# Nanobody substitutions at an interface with ribosome hibernation promoting factor

The starting design is a 118-residue nanobody (VHH) that sits against a largely helical surface of bacterial ribosome hibernation promoting factor, using framework residues as well as CDR2 and CDR3. All structures and outcomes here are computed, and none is backed by experiment. Numbering is sequential along each chain and follows no antibody scheme.

Target sequence: MQITITGHKIDITPALRKYTEEKVAKVKRYLNATISAHVVLKVEKLSHIAEVTIHANNVDLHGVEKTGNLYAAIDNVMDKIDRQAKKHKGKIQTKRKGAKSASDS

Starting binder sequence: EVQLVESGGGLVQPGGSLRLSCAASDYISSFFMTGWYRQAPGKGREFVAAIFRTGSTVYADSVKGRFTISRDNSKNTVYLQMNSLRAEDTAVYYCAAEKDPGVNGGYWGQGTQVTVSS

The predicted pose of the binder on its target:
């Protein structure tokens, strides 16, 4: 998986990069093939924003979180992404069952 | 203005241990992160480890399991415990701090030499 991290009014220091990469990489546990992840980290006055887009196997996952703490924004957005990944995995399993039922007609 | 002063560097044999200290002139509990970088001769500065305001830690892959970063707020000091040292760990080690996330540039210490040689 290719991970791109872009900062807006924020320096992506090696420490911040390492933290972000470790959090994003864990999503692989729920996805069969991940192609890329795009992370945008922004600072707007007192707000810190983390936006993550993941492109994988005919599914796109997307989340945005805004907090007063960039560390928390990254954690929160990745919780959203994980939930989407888990839901997508369950949707694939349900779709296979539904297709089997439809073929009975 | 933040001043960072490293200490604890020295000469050690392979497999040995050293503990680096970074004393700060401002409360380290208020920093977004405090960490360590190193620079070997002829190479660029390389990330080693960081401890965040929350207490979470991250490490470069090359030092995971061997180095431990910690913080003592009462002494206003960040430590890097370096175990199982190898020749490739030879470098000048710099303490660095960020008061706010990715803003205001880093604060850097003067560096302390670590040499791993038989």
């Amino acid at each position: 998986m290719q991970i791109t991290i872009t900062g807006h009014k924020i320096d992506i220091t090696p420490a911040l990069r390492k933290y972000t990469e470790e959090k994003v990489a864990k999503v692989k546990r729920y996805l069969n093939a991940t192609i890329s992840a795009h992370v945008v980290l922004k600072v707007e006055k007192l707000s810190h924003i983390a936006e993550v887009t993941i492109h994988a196997n005919n599914v796109d996952l997307h989340g945005v979180e805004k907090t007063g703490n960039l560390y928390a924004a990254i954690d929160n957005v990745m919780d959203k992404i994980d939930r989407q990944a888990k839901k997508h995995k369950g949707k694939i399993q349900t779709k296979r069952k539904g297709a089997k039922s439809a073929s009975d007609s | 203005e933040v001043q960072l002063v490293e200490s604890g560097g020295g000469l050690v044999q392979p497999g040995g241990s050293l503990r680096l200290s970074c004393a700060a002139s401002d409360y380290i509990s208020s920093f977004f992160m405090t960490g360590w970088y190193r620079q070997a001769p002829g190479k660029g500065r390389e990330f080693v480890a960081a401890i965040f305001r929350t207490g979470s830690t991250v490490y470069a892959d090359s030092v995971k399991g061997r180095f431990t970063i910690s913080r003592d707020n009462s002494k206003n000091t960040v430590y890097l415990q370096m175990n199982s040292l190898r020749a490739e760990d030879t470098a000048v080690y710099y303490c660095a701090a960020e008061k706010d996330p990715g803003v205001n540039g880093g604060y850097w210490g003067q560096g302390t030499q670590v040499t791993v040689s038989s």

In the framework, binder Y37 rests on target P14, and binder F47 on P14 and A15. Binder D61 and K64 form salt bridges with target K18 and E22, respectively, although K64 also lies near the like-charged K18. In CDR2, F52 and V58 cover target A15, K18 and Y19, while T54 and S56 meet target Y71. CDR3 reaches target D11, T13 and L70.

All substitutions are in the binder. Each variant is built from and compared with the parent, the best design up to that point.

## 1. Positions 56 and 98

The variant combines S to Y at position 56 with E to L at position 98. In the parent, S56 hydrogen-bonds to target Y71 and E98 to target T13.

The pair is disfavored by the calculation, and no reliable binding pose emerges. Adding bulk at one polar contact while removing the hydrogen-bonding group at another may be responsible, but the effects cannot be separated.

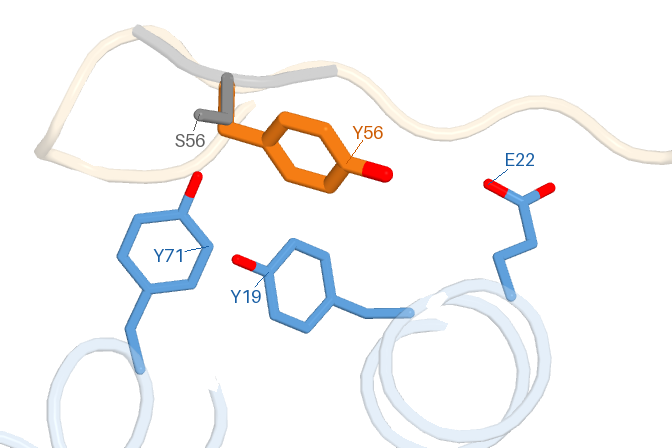
S to Y at position 56, overlaid on the parent's pose, with the old side chain in gray, the new one in orange and target Y19, E22 and Y71 in blue. Each close-up shows one of several predicted models, with close polar atoms joined by dashes; the text counts only contacts that most of the models share.

## 2. Positions 58 and 59

V to T at position 58 accompanies Y to T at position 59. V58 lies against target K18 and Y19, whereas Y59 only grazes K18 and E22.

These substitutions are expected to hurt, and the binder's placement becomes uncertain. Threonine has valine's shape but may bring an unwelcome hydroxyl to a nonpolar contact. Losing the ring at 59 could also weaken the binder's own packing.

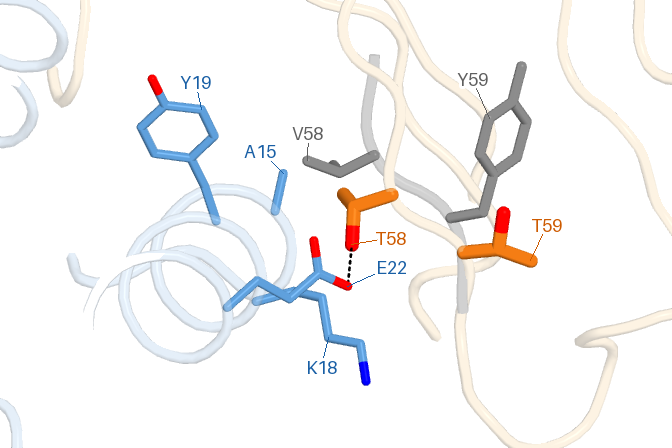
V to T at position 58 and Y to T at position 59, with target A15, K18, Y19 and E22.

## 3. Positions 101 and 102

CDR3 receives P to W at position 101 and G to R at position 102. P101 contacts target L70, and G102 makes a backbone-to-backbone hydrogen bond with target D11.

The variant is expected to reduce affinity and has no dependable pose. Proline and glycine both shape a loop's backbone, so replacing them together with large residues may distort or crowd this turn.

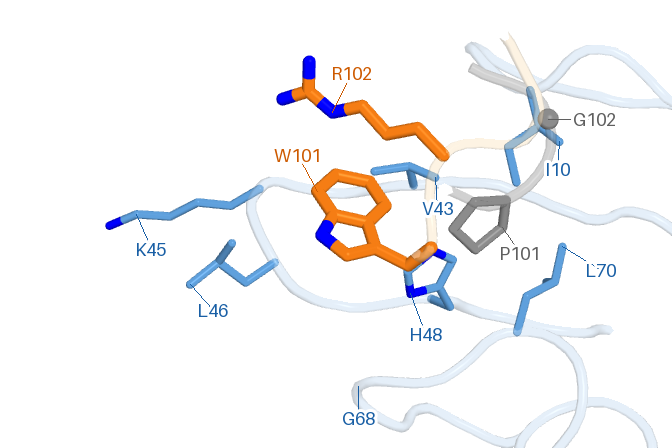
P to W at position 101 and G to R at position 102, with target residues including I10, H48 and L70.

## 4. Position 32

The only substitution is F to G at position 32, in CDR1. The phenylalanine makes marginal contact with target N69 and Y71.

The calculation favors this variant, which becomes the parent. G32 hardly reaches target Y71, but binder D100 gains a hydrogen bond to target H48. Removing a rigid ring that contributes little may let the loops settle differently. Several contacts shift in the new model, with binder P101 now against target Y71.

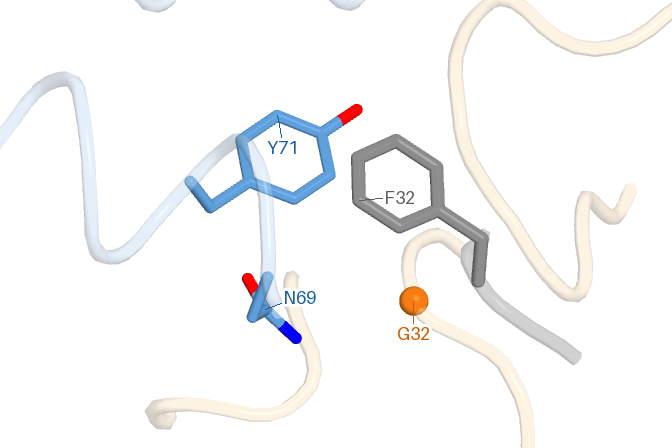
F to G at position 32, with target N69 and Y71.

## 5. Position 98

This variant carries E to Y at position 98. In the current parent, E98 only brushes target T13 and Y71.

The change is strongly disfavored, leaving no trustworthy pose. The glutamate's sparse contacts do not explain so large a loss. Its charge or flexibility may matter to CDR3, which would also fit the leucine result in variant 1.

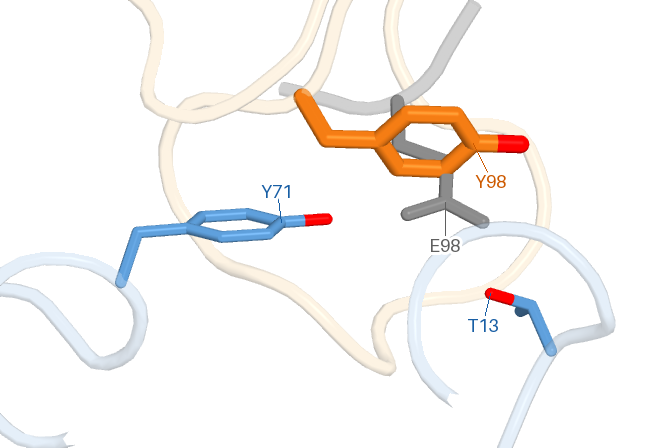
E to Y at position 98, with target T13 and Y71.

## 6. Position 32

G to M at position 32 adds a side chain where the glycine scarcely contacts target Y71.

The calculation finds little difference, and the parent is retained. M32 packs against target N69 and Y71, so a flexible side chain appears to fit here, although the added contact brings no net gain.

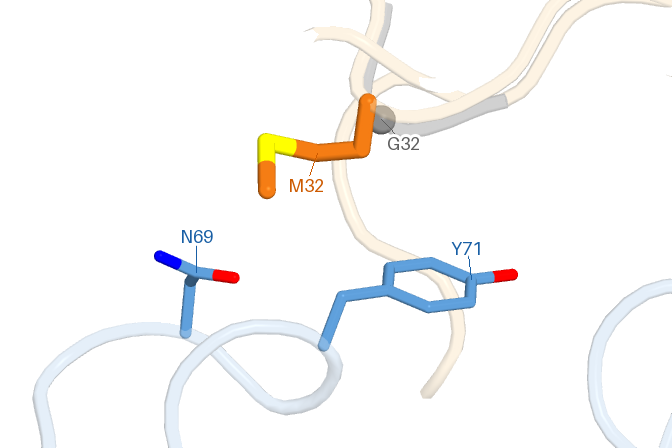
G to M at position 32, with target N69 and Y71.

## 7. Positions 57 and 58

T to I at position 57 is paired with V to F at position 58. T57 is at the fringe of target E22, and V58 rests on target K18.

Together they are expected to hurt, and the complex cannot be modelled with confidence. Position 58 faces the target helix more directly, making an oversized ring the likelier cause, though this pair cannot establish that.

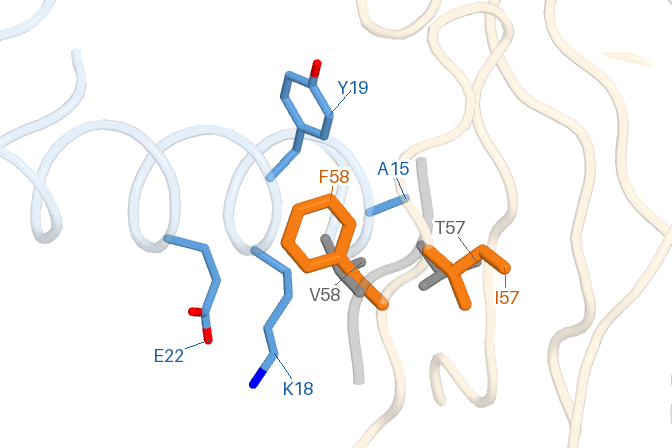
T to I at position 57 and V to F at position 58, with target A15, K18, Y19 and E22.

## 8. Position 56

The substitution is S to Q at position 56. In this parent, the serine is only just in contact with target Y19.

Predicted affinity is essentially unchanged, so serine stays. Q56 packs against target Y19 and hydrogen-bonds to it. The cost of ordering a longer side chain may offset these contacts.

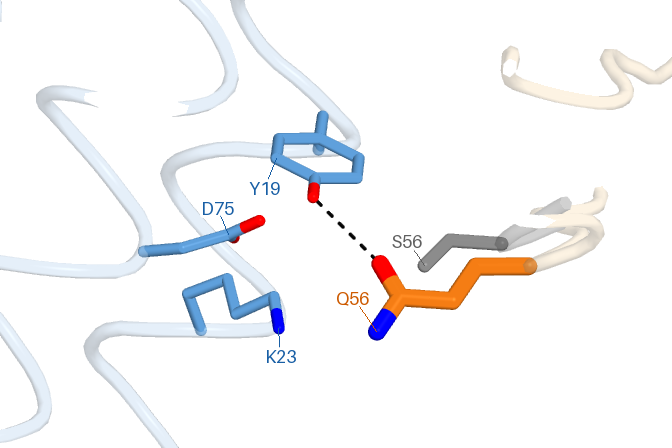
S to Q at position 56, with target Y19, K23 and D75.

## 9. Positions 53 and 101

R to S at position 53 comes with P to V at position 101. R53 grazes target N69, while P101 lies on target Y71.

The pair is expected to enhance affinity greatly, and both substitutions are carried forward. S53 hydrogen-bonds to target N69, and V101 packs against target I10, L70 and Y71. Binder T54 gains a hydrogen bond to target Y19, and binder S56 now rests on Y19 and hydrogen-bonds to target K23.

The short serine may let CDR2 sit closer, while the branched valine suits a hydrophobic patch. Neither can be credited alone.

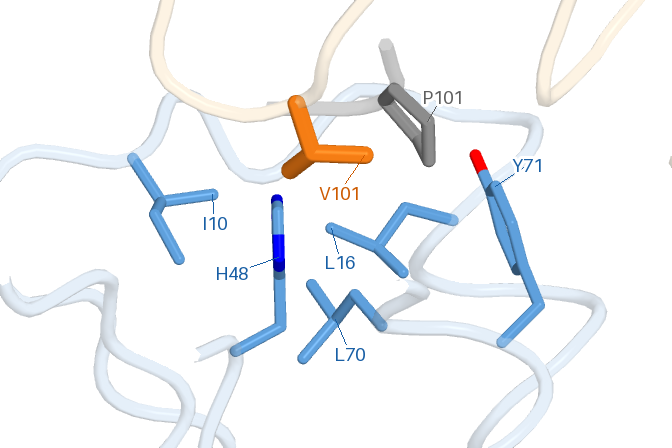
P to V at position 101, with target I10, L16, H48, L70 and Y71.

## 10. Positions 52 and 58

The variant has F to M at position 52 and V to W at position 58. F52 contacts target A15, Y19 and Y71, and V58 contacts target K18, Y19 and E22.

A large reduction in affinity is expected, with no well-defined pose. Methionine lacks a flat ring to set against the target tyrosines, and tryptophan may be too large to lie against the helix. Either could disrupt the center of the interface.

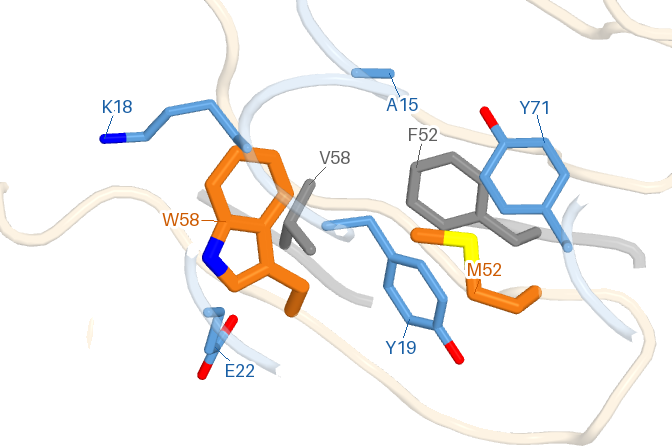
F to M at position 52 and V to W at position 58, with target A15, K18, Y19, E22 and Y71.

## 11. Position 53

S to Q at position 53 lengthens the residue that hydrogen-bonds to target N69.

This is expected to hurt considerably. Q53 keeps the bond to N69, but the hydrogen bonds from binder T54 to target Y19 and from binder S56 to target K23 disappear. The longer side chain probably displaces CDR2, consistent with those bonds also being absent when arginine occupies this position.

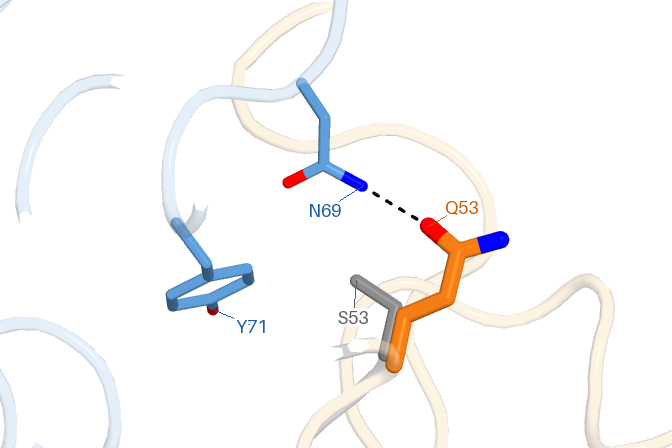
S to Q at position 53, with target N69 and Y71.

## 12. Positions 52 and 54

F to P at position 52 is combined with T to S at position 54. F52 spans target A15, Y19 and Y71, while T54 hydrogen-bonds to Y19 and leans on Y71.

The calculation strongly disfavors the pair. P52 retains only target Y71, and S54 bonds to target N69 in place of Y19. Binder S56 loses its packing on target Y19, V58 its contact with target E22, and E98 a hydrogen bond to target Y71. The smaller residues, perhaps aided by proline's backbone constraint, appear to loosen CDR2's hold on the helix.

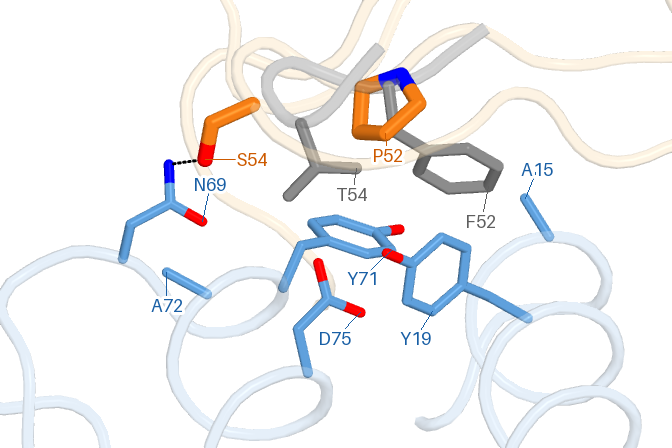
F to P at position 52 and T to S at position 54, with target residues including A15, Y19, N69 and Y71.

## 13. Position 57

T to I at position 57 now appears alone. The threonine has only a glancing contact with target E22.

The substitution is expected to help and joins the parent. I57 has no persistent target contact. However, binder Y37 gains a hydrogen bond to the backbone of target A15 and binder T54 reaches target D75, while binder F47 leaves target P14.

The benefit is presumably indirect, perhaps through support of the strand carrying CDR2. It also points to phenylalanine at 58 as the problem in variant 7, although the parents differ.

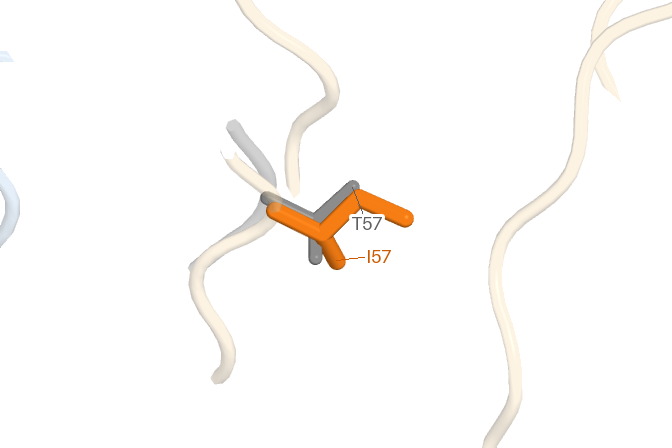
T to I at position 57, with no target residue close enough to be drawn.

## 14. Positions 33 and 53

M to F at position 33 accompanies S to G at position 53. M33 touches target A15 and Y71, and S53 hydrogen-bonds to target N69.

The variant is expected to reduce affinity sharply. F33 keeps only target A15, G53 makes no lasting contact, and binder T54 loses target D75. The missing hydroxyl and a stiffer side chain at 33 are both plausible causes.

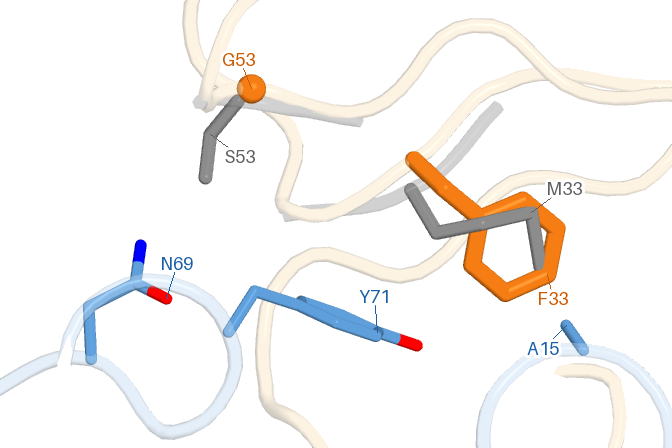
M to F at position 33 and S to G at position 53, with target A15, N69 and Y71.

## 15. Position 34

T to V at position 34 alters a CDR1 residue with no stable target contact.

The calculation is indifferent to the change, and the parent stands. V34 also stays clear of the target, so a neutral result is reasonable for a side chain of similar shape.

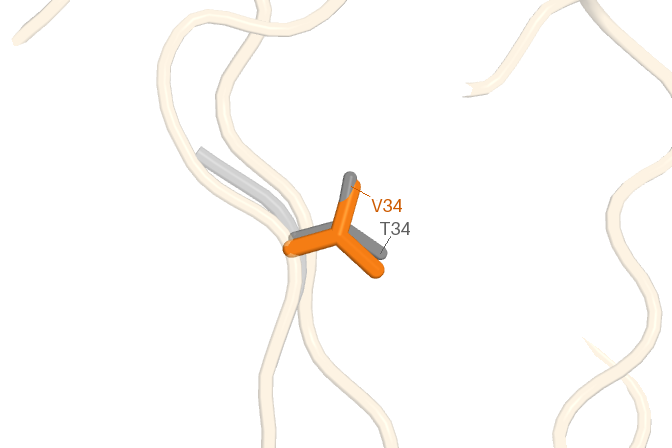
T to V at position 34, with no target residue near enough to show.

## 16. Positions 56 and 58

This variant pairs S to R at position 56 with V to Y at position 58. S56 rests on target Y19 and hydrogen-bonds to target K23, while V58 meets target K18, Y19 and E22.

It is heavily disfavored, and no credible pose is found. Arginine would put positive charge near K23, and tyrosine may crowd the helix, as suspected for the other rings at 58.

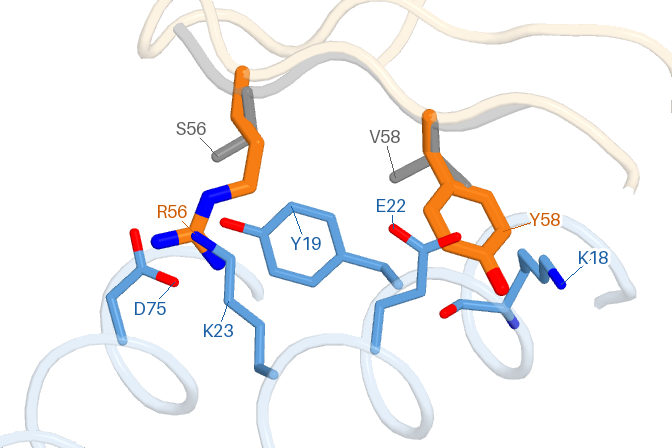
S to R at position 56 and V to Y at position 58, overlaid on the parent's pose, with target K18, Y19, E22, K23 and D75.

## 17. Positions 32 and 106

The substitutions are G to L at position 32 and G to L at position 106. G32 is barely within reach of target Y71, and G106, in CDR3, has no regular target contact.

The pair is expected to enhance affinity, and both leucines are kept. L32 packs on target Y71, while L106 skims target T13. Binder E98 also gains packing on Y71, as binder M33 and V101 lose it.

Leucine may fit this tyrosine better than the original phenylalanine. However, methionine also reaches it without benefit in variant 6, so position 106 may contribute, perhaps by stiffening CDR3.

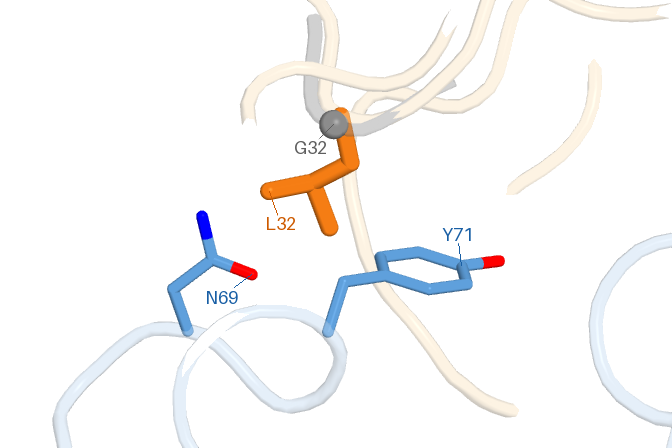
G to L at position 32, with target N69 and Y71.

## The resulting design

Variant 17 is the best design overall. It differs from the start at L32, S53, I57, V101 and L106, is strongly favored over it by the calculation, and has a confidently predicted interface.

Final binder sequence: EVQLVESGGGLVQPGGSLRLSCAASDYISSFLMTGWYRQAPGKGREFVAAIFSTGSIVYADSVKGRFTISRDNSKNTVYLQMNSLRAEDTAVYYCAAEKDVGVNGLYWGQGTQVTVSS

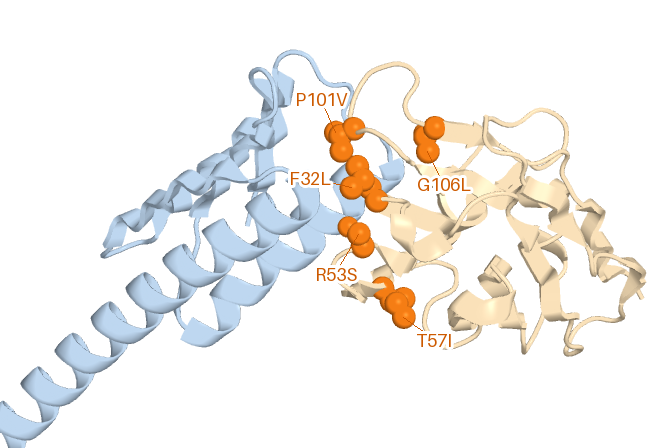
The final complex, with the target in pale blue, the binder in pale orange and the side chains that differ from the start as orange spheres.

## What the predictions favor at this target

The modelled interface centers on target Y19 and Y71. The predictions favor an aromatic residue at binder position 52 spanning both, and compact nonpolar residues around it: V58 on target K18, Y19 and E22, L32 on Y71, and V101 on I10 and L70. Isoleucine at 57 appears to help indirectly.

Short hydroxyl-bearing residues suit CDR2, where S53, T54 and S56 bond to target N69, Y19 and K23, respectively. Binder E98 bonds to target Y71. Framework Y37 and F47 cover target P14, A15 and K18, while D61 and K64 pair with target K18 and E22, although these framework positions are never varied.

The clearest substitutions to avoid are glutamine at 53 and tyrosine at 98, each strongly disfavored alone. Variants that replace F52 or V58, or put tyrosine or arginine at 56 or tryptophan at 101, are also disfavored, though each includes a second change. Overall, the predictions favor side chains that fit while preserving their neighbors' contacts, since added contacts alone do not reliably help.